Student: The target is a SnoaL-like domain-containing protein from Gammaproteobacteria: MTTSETTIRAYIDAYNAFDIGKMCSLMHDDILFENITGEAVNLRTSGLDEFRQTAEQGKVWFSERLQTIKRIEDAGSHNVVEISYTAIVAVDLPNGLKKGDDLSLEGVSHFYITDGKISILRDFS

The starting nanobody, numbered sequentially along its chain, is: QVQLVESGGGLVQAGGSLRLSCAASGSDSSLYAYGWYRQAPGKQRELVAAIIGVKFILYADSVKGRFTLSRDNAKNTVYLQMNSLKPEDTAVYYCNVLDDEEYWGQGTQVTVSS

The two are predicted to dock like this:
């Protein structure tokens, strides 16, 4: 198991555990995070403070969440990780979703790892 | 406690683009349950696009591929990029945010001429 793969799996485990502190500990202080839907960046954070603030909000909207790694590919400059996402909604939402509803999507994450820590994370769906 | 100010509406020819903005103030900048709705004269308000947290984005079928929801946490602002506009997109567009209560903006008019 490569050092990069170990870091990726540790990050996903922390995400699944809602362990924001552990997620941040695996990242550089200058972390760039982007969430991309189709071709549009719908959220970007720069640095750990912005990332932590965003990550803490996930605890509000979901009672359960799970990223399942389907495949890890070493693309040289980064790792390409195919992921299945599931979550359970924690509150009623104005868009018609109700507490207890299941959400799922398929996506790909690009992990750029420098000196054993994540420097760029891009989530595609 | 949350105040929403929409902007970016206007008159545009069919095929054109507009970008709507919704600036949120008076609360935590990390609001994750928000969206855009629209209401044409004589019709019921309908969902256009909504986001839950970071990853789960819902679009009305009529706007998929043409409209993109995004946000800028540093500015407490959410955006709706509207491309390939059609006369059928003519409506008042409202942003909505859920905190402890639902909050709505006052709306911004989008008019698409043929």
């Amino acid at each position: 198991m490569t050092t990069s793969e170990t870091t990726i799996r540790a990050y996903i485990d922390a995400y699944n555990a809602f362990d924001i502190g552990k997620m941040c500990s695996l990242m550089h202080d200058d972390i760039l995070f982007e969430n991309i839907t189709g071709e549009a960046v719908n959220l970007r954070t720069s640095g750990l403070d912005e990332f932590r603030q965003t990550a803490e909000q996930g605890k509000v909207w979901f009672s359960e969440r799970l990223q399942t790694i389907k495949r890890i590919e070493d693309a040289g400059s980064h790792n390409v990780v195919e992921i299945s996402y599931t979550a359970i909604v924690a509150v009623d939402l104005p868009n018609g979703l109700k507490k207890g509803d299941d959400l799922s999507l398929e996506g790909v994450s690009h992990f750029y790892i420098t000196d054993g820590k994540i420097s760029i994370l891009r989530d595609f769906s | 406690q949350v105040q929403l100010v929409e902007s970016g509406g206007g008159l545009v020819q069919a095929g054109g683009s507009l970008r709507l903005s919704c600036a949120a103030s008076g609360s935590d900048s990390s609001l994750y349950a928000y969206g855009w709705y629209r209401q044409a004269p004589g019709k019921q308000r309908e969902l256009v696009a909504a986001i839950i947290g970071v990853k789960f984005i819902l679009y009305a079928d009529s706007v998929k591929g043409r409209f993109t929801l995004s946000r800028d946490n540093a500015k407490n602002t959410v955006y709706l990029q509207m491309n390939s506009l059609k006369p059928e997109d003519t409506a008042v567009y409202y942003c909505n945010v859920l905190d402890d209560e639902e909050y709505w903006g006052q709306g911004t008019q989008v008019t698409v001429s043929s």

Tutor: All structures here, and all verdicts on whether binding rises, falls or holds, are computed rather than measured.

Student: What does A33V + L98F do?

Tutor: Predicted binding is stronger. In CDR1, Val33 rests against target Trp61, as alanine did. In CDR3, Phe98 keeps leucine's contacts with target Leu93 and Pro94 and also reaches Trp61. Larger nonpolar side chains probably fill this hydrophobic patch better, though neither replacement is tested alone. This candidate becomes the running best.

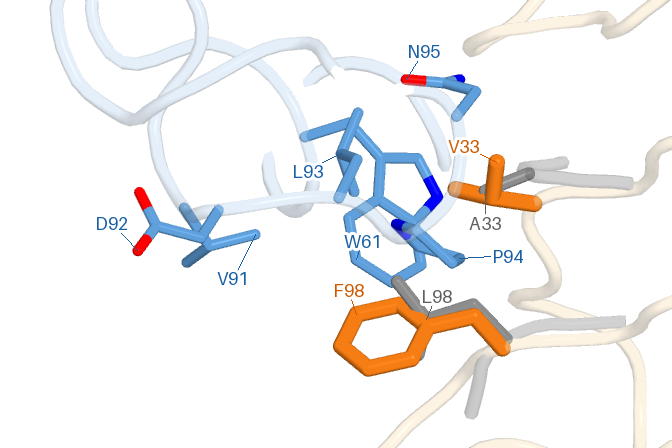
L98F and A33V near target Trp61, Leu93 and Pro94, with old side chains gray, new ones orange and target residues blue. Here and below, any dashes link polar atoms that lie close in one sampled model; the text goes by what most predictions agree on, which may be fewer bonds.

Student: How about F56Q + F98Y?

Tutor: The calculation strongly disfavors it and finds no reliable binding arrangement. Phe56, in CDR2, sits among target Phe62, Ala87, Leu103, Ser104 and Leu105, a mostly nonpolar pocket that should suit glutamine poorly. Tyr98 adds a hydroxyl to a ring that lay against another hydrophobic patch. Either could be responsible, and both are dropped.

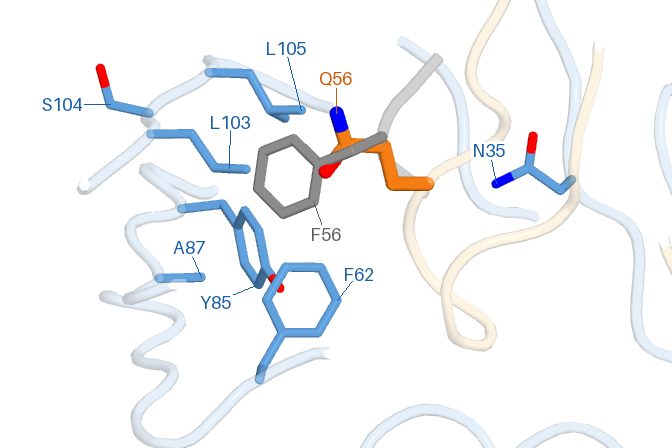
F56Q beside target Phe62, Ala87, Leu103 and Leu105.

Student: And S30N + F56S?

Tutor: By the model, this is far less likely to bind, and its placement is uncertain. Binder Ser30 has no stable target contact in the running best, whereas Phe56 fills that pocket. Swapping its ring for a small polar serine is the likelier cause.

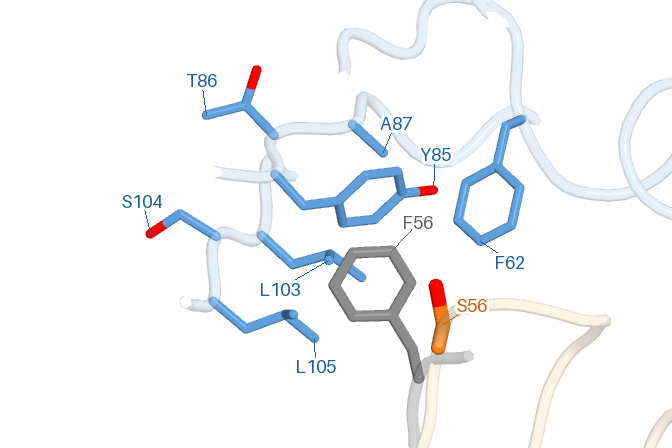
F56S with target Phe62, Tyr85, Ala87 and Leu105.

Student: What happens with L31Y + V33D?

Tutor: Predicted binding is weaker. CDR1 residue 31 trades leucine's contact with target Gln57 for tyrosine's with Gln53. Asp33 still meets target Trp61, but a charge is probably a poorer partner for that ring than valine. Binder Val54 also loses its packing against target Asn35. The running best stands.

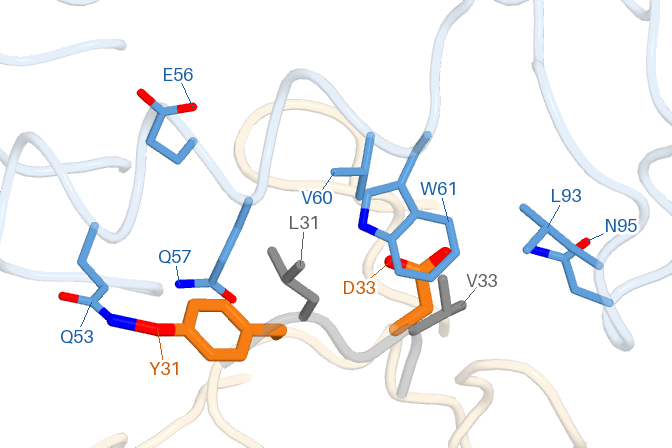
L31Y and V33D near target Gln53, Gln57 and Trp61.

Student: What about D28N + E102L?

Tutor: The calculation favors it. Binder residue 28 has no lasting contact as either aspartate or asparagine. Leu102, in CDR3, lies against target Pro94 as glutamate did, and may better match that nonpolar ring. Binder Tyr32 also gains a hydrogen bond to target Thr54. The pair is carried forward.

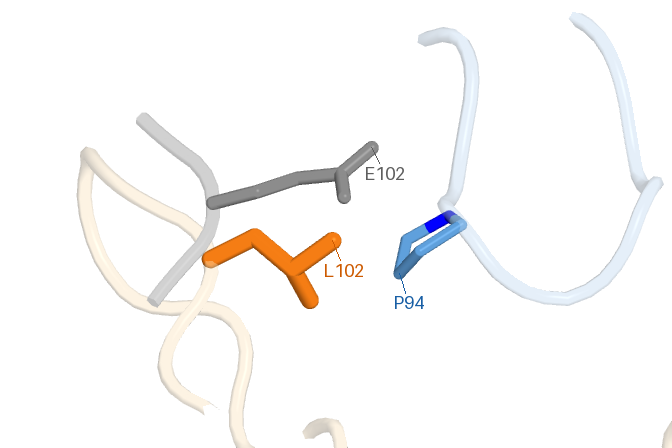
E102L next to target Pro94.

Student: How does Y32G + D99L fare?

Tutor: It is more likely to bind, by the model. Binder Tyr32 gives up its hydrogen bond to target Thr54 and its packing on Thr54 and Gln57, leaving a glycine that only grazes Gln57 and Trp61. Leu99 brushes target Trp61, where aspartate had no stable contact. Meanwhile, binder Ser30 gains hydrogen bonds to target Gln53 and Gln57, and the Leu31 backbone gains one to Trp61. Glycine may let CDR1 settle against this helix. Both replacements join the running best.

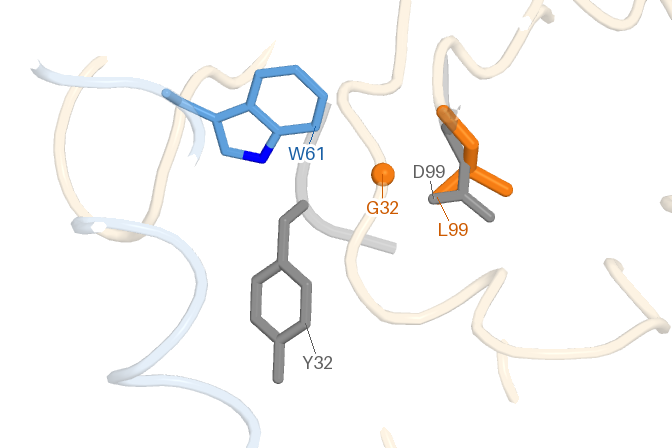
Y32G and D99L near target Trp61, with the old binder laid onto the new pose.

Student: What comes of L31W + L102I?

Tutor: Predicted binding is about the same. Binder Trp31 keeps leucine's packing on target Gln57, but loses the Gln53 contact and the backbone hydrogen bonds to Gln57 and Trp61. Ile102 meets target Pro94 as leucine did. The contacts don't explain why the losses cost so little. The running best is unchanged.

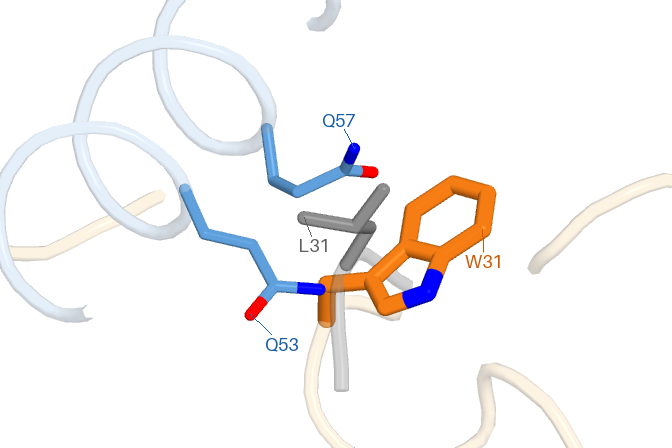
L31W beside target Gln53 and Gln57.

Student: And V33D + V54L?

Tutor: Predicted binding is much weaker, and the binder shifts. Val54, in CDR2, lay against target Phe33 and Asn35. Leucine keeps Phe33 and the backbone hydrogen bond to Asn35 while reaching target Leu43, Thr54 and Ala55. Binder Asp33 hydrogen-bonds to target Trp61, but Leu31 loses its own bond there. The longer leucine or the new charge may displace the loops, so the pair is set aside.

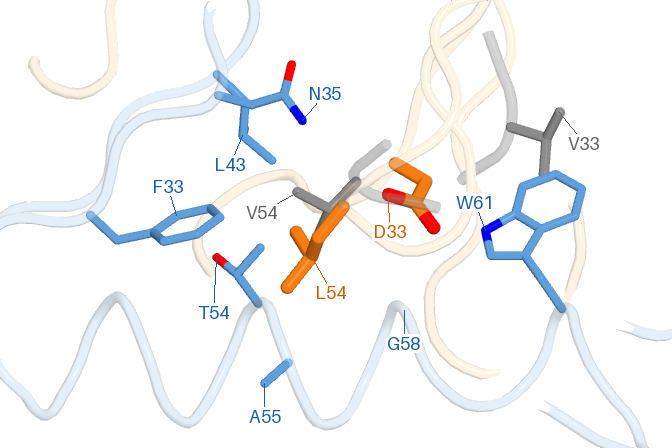
V54L and V33D among target Phe33, Asn35, Leu43, Thr54 and Trp61.

Student: What does I51R + F98Y give?

Tutor: It is heavily disfavored by the calculation, with no dependable pose. Binder Ile51 only skims target Asn42, but this position usually faces into a nanobody's core, where arginine could disturb the fold. Tyr98 again brings a hydroxyl to the ring that met target Trp61, Leu93 and Pro94. Their effects can't be separated.

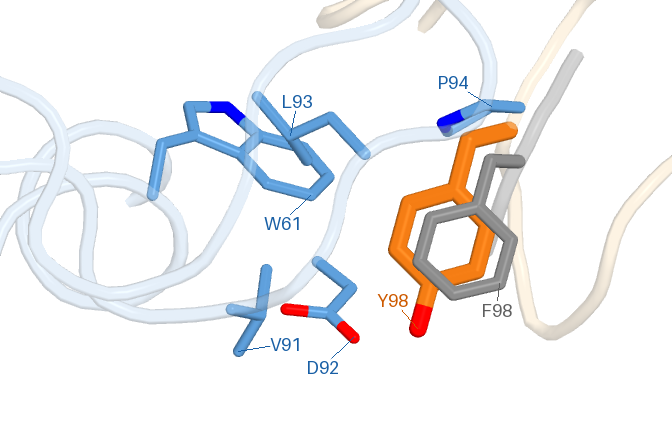
F98Y near target Trp61, Leu93 and Pro94.

Student: How about I57T + L102W?

Tutor: The model makes it much less likely to bind. In CDR2, Thr57 exchanges isoleucine's packing on target Thr37 and Asn42 for a hydrogen bond to Asn35. Binder Trp102 spreads from target Pro94 to Trp61 and Leu93, while Phe98 loses Pro94. The two rings may compete for one patch, so extra contacts need not help. Neither replacement is kept.

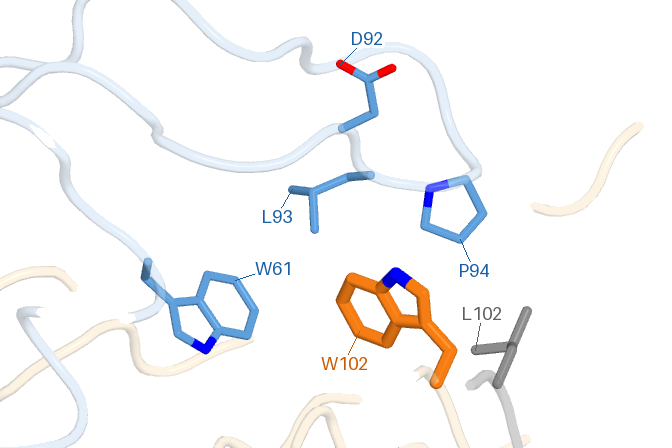
L102W with target Trp61, Leu93 and Pro94.

Student: What about L31I + G53R?

Tutor: Predicted binding is far weaker, and no trustworthy complex emerges. Binder Leu31 lay along target Gln53 and Gln57, and isoleucine's branching might alter that fit. Gly53, in CDR2, lightly touches target Gln57, Trp61 and Phe62, where there may be no room for arginine.

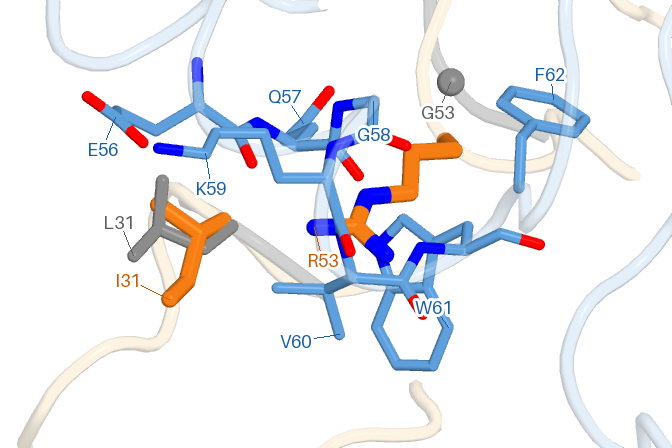
G53R and L31I near target Gln57, Trp61 and Phe62, with the variant laid onto the earlier design's pose.

Student: And L31F + N96S?

Tutor: This candidate is disfavored by the calculation. Binder Phe31 retains the packing on target Gln53 and Gln57 and the backbone hydrogen bond to Trp61, but loses the one to Gln57. Ser30 loses its bond to target Gln53, and Ser96, in CDR3, gives up asparagine's faint contact with target Pro94. These small losses may add up, though similar ones were tolerated with L31W + L102I.

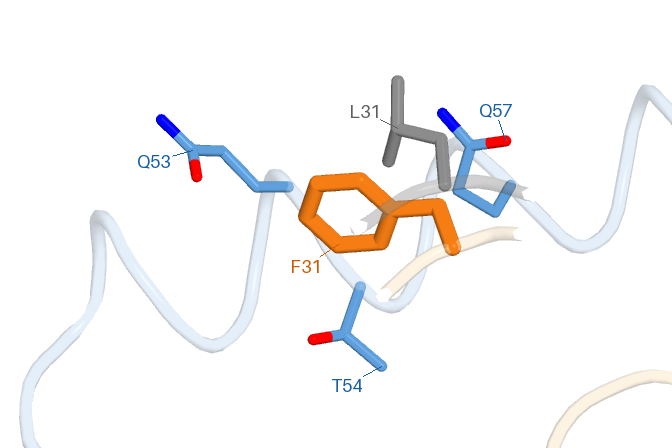
L31F beside target Gln53, Thr54 and Gln57.

Student: What happens with L31Y + G53V?

Tutor: By the model, binding is far less likely, with no convincing placement on the target. Binder position 31 has taken aromatic rings before while remaining docked, so suspicion falls on Val53. Even this modest side chain may crowd target Gln57, Trp61 and Phe62, which glycine just brushed.

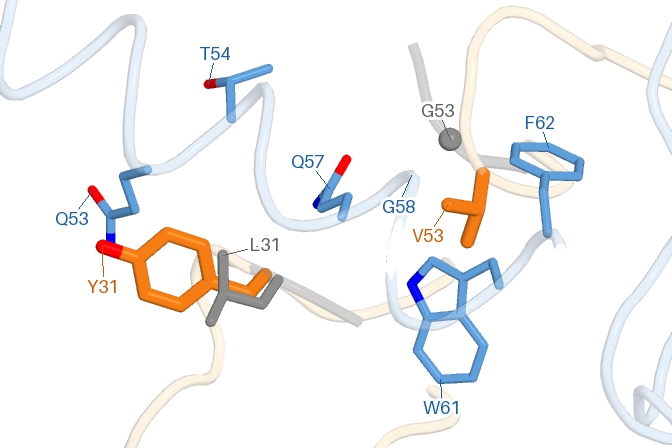
L31Y and G53V near target Gln53, Gln57, Trp61 and Phe62, with the variant laid onto the earlier design's pose.

Student: How does V33I + G53P do?

Tutor: The calculation disfavors it by a wide margin, and the binder moves. Its Ile33 adds target Gln57 to valine's Trp61 contact, and Pro53 presses on target Gln57 and Gly58. Binder Ser30 and Leu31 lose hydrogen bonds to that helix. Proline's bulk and rigid backbone may both be awkward where glycine fitted.

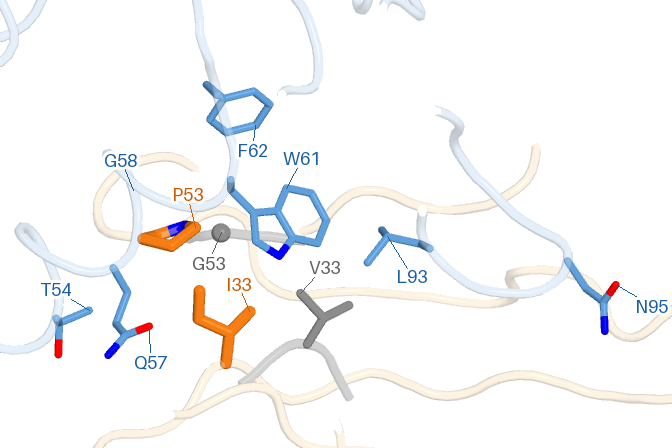
G53P and V33I with target Gln57, Gly58 and Trp61.

Student: What of G53D + N96W?

Tutor: Predicted binding is much weaker, again with a shifted pose. Unlike glycine, binder Asp53 hydrogen-bonds to target Tyr15 and Tyr85 and forms a salt bridge with Arg65. Binder Trp96 meets target Trp61, whereas asparagine grazed Pro94. However, CDR1 loses backbone hydrogen bonds to target Gln57 and Trp61. The new polar contacts may not repay the cost of burying a charge and moving the binder. Gly53 stays.

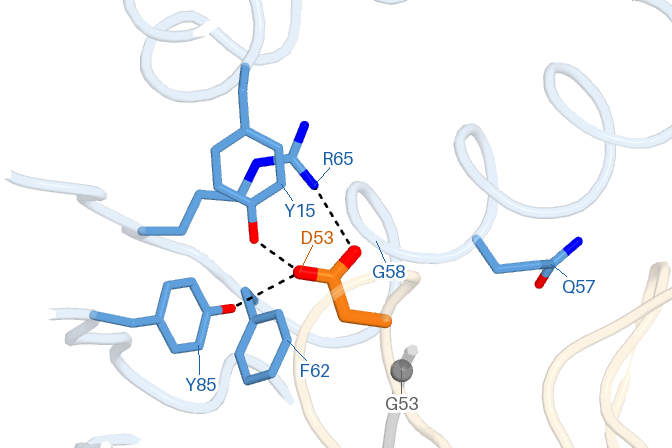
G53D among target Tyr15, Phe62, Arg65 and Tyr85.

Student: And L99K + L102P?

Tutor: It is less likely to bind, according to the model. Binder Lys99 grazes target Trp61 as leucine did, but now carries a charge. Pro102 loses leucine's contact with target Pro94 and could reshape CDR3. Either may contribute, and both leucines remain.

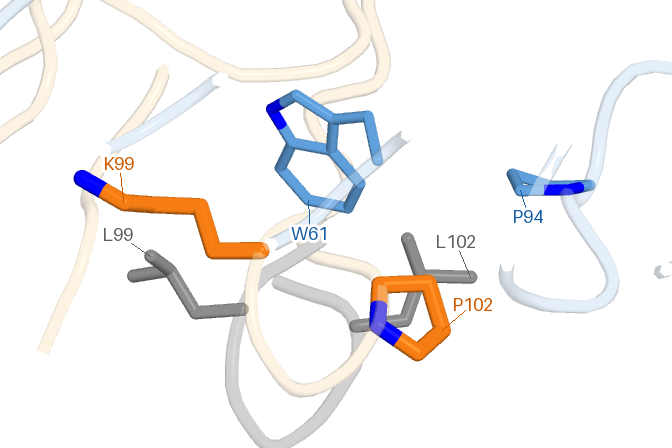
L99K and L102P near target Trp61 and Pro94.

Student: What does S30I + D100E do?

Tutor: Predicted binding is stronger. Binder Ile30 gives up serine's hydrogen bonds to target Gln53 and Gln57, so those evidently aren't essential, and residue 100 has no stable contact before or after. Elsewhere, binder Leu31 gains packing on target Thr54, and Val33 on target Leu93. The benefit may be indirect, as the replaced residues' own contacts don't explain it. This becomes the running best.

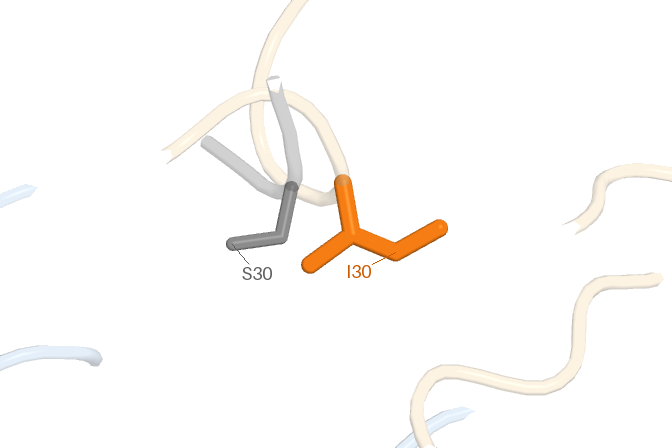
S30I with the old binder laid onto the new pose and no target residue close enough to draw.

Student: Which design is best overall?

Tutor: That one, carrying D28N + S30I + Y32G + A33V + L98F + D99L + D100E + E102L. Its predicted binding is far stronger than the starting design's, and its interface is modelled with confidence: QVQLVESGGGLVQAGGSLRLSCAASGSNSILGVYGWYRQAPGKQRELVAAIIGVKFILYADSVKGRFTLSRDNAKNTVYLQMNSLKPEDTAVYYCNVFLEELYWGQGTQVTVSS

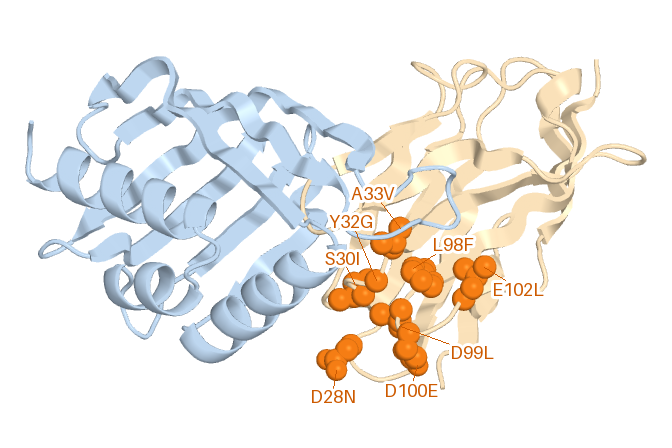
The whole final complex, with the target pale blue, the binder pale orange and side chains that differ from the start as orange spheres.

Student: So what does this target want from a binder?

Tutor: The predictions favor nonpolar packing in two areas. One is the pocket around target Phe62, Ala87, Leu103 and Leu105, filled by the binder's aromatic Phe56, with Ile52 alongside. The other spans target Trp61, Leu93 and Pro94, covered by a compact Val33, an aromatic Phe98 and an aliphatic residue at 102.

Around these, binder Val54 rests on target Phe33 and bonds through its backbone to Asn35, Lys55 forms a salt bridge with target Asp123, and framework Tyr37 and Arg71 hydrogen-bond to the target's backbone. The favored designs also have glycine at binder positions 32 and 53, with Leu31 along the target helix.

The calculation argues against polar side chains at binder position 56, aspartate at 33, tyrosine at 98, tryptophan or proline at 102, and every replacement tried for Gly53. Since all came in pairs, these warnings are inferences, firmest where several candidates agree. Overall, the predictions favor a snug fit that preserves the pose over extra contacts that disturb it.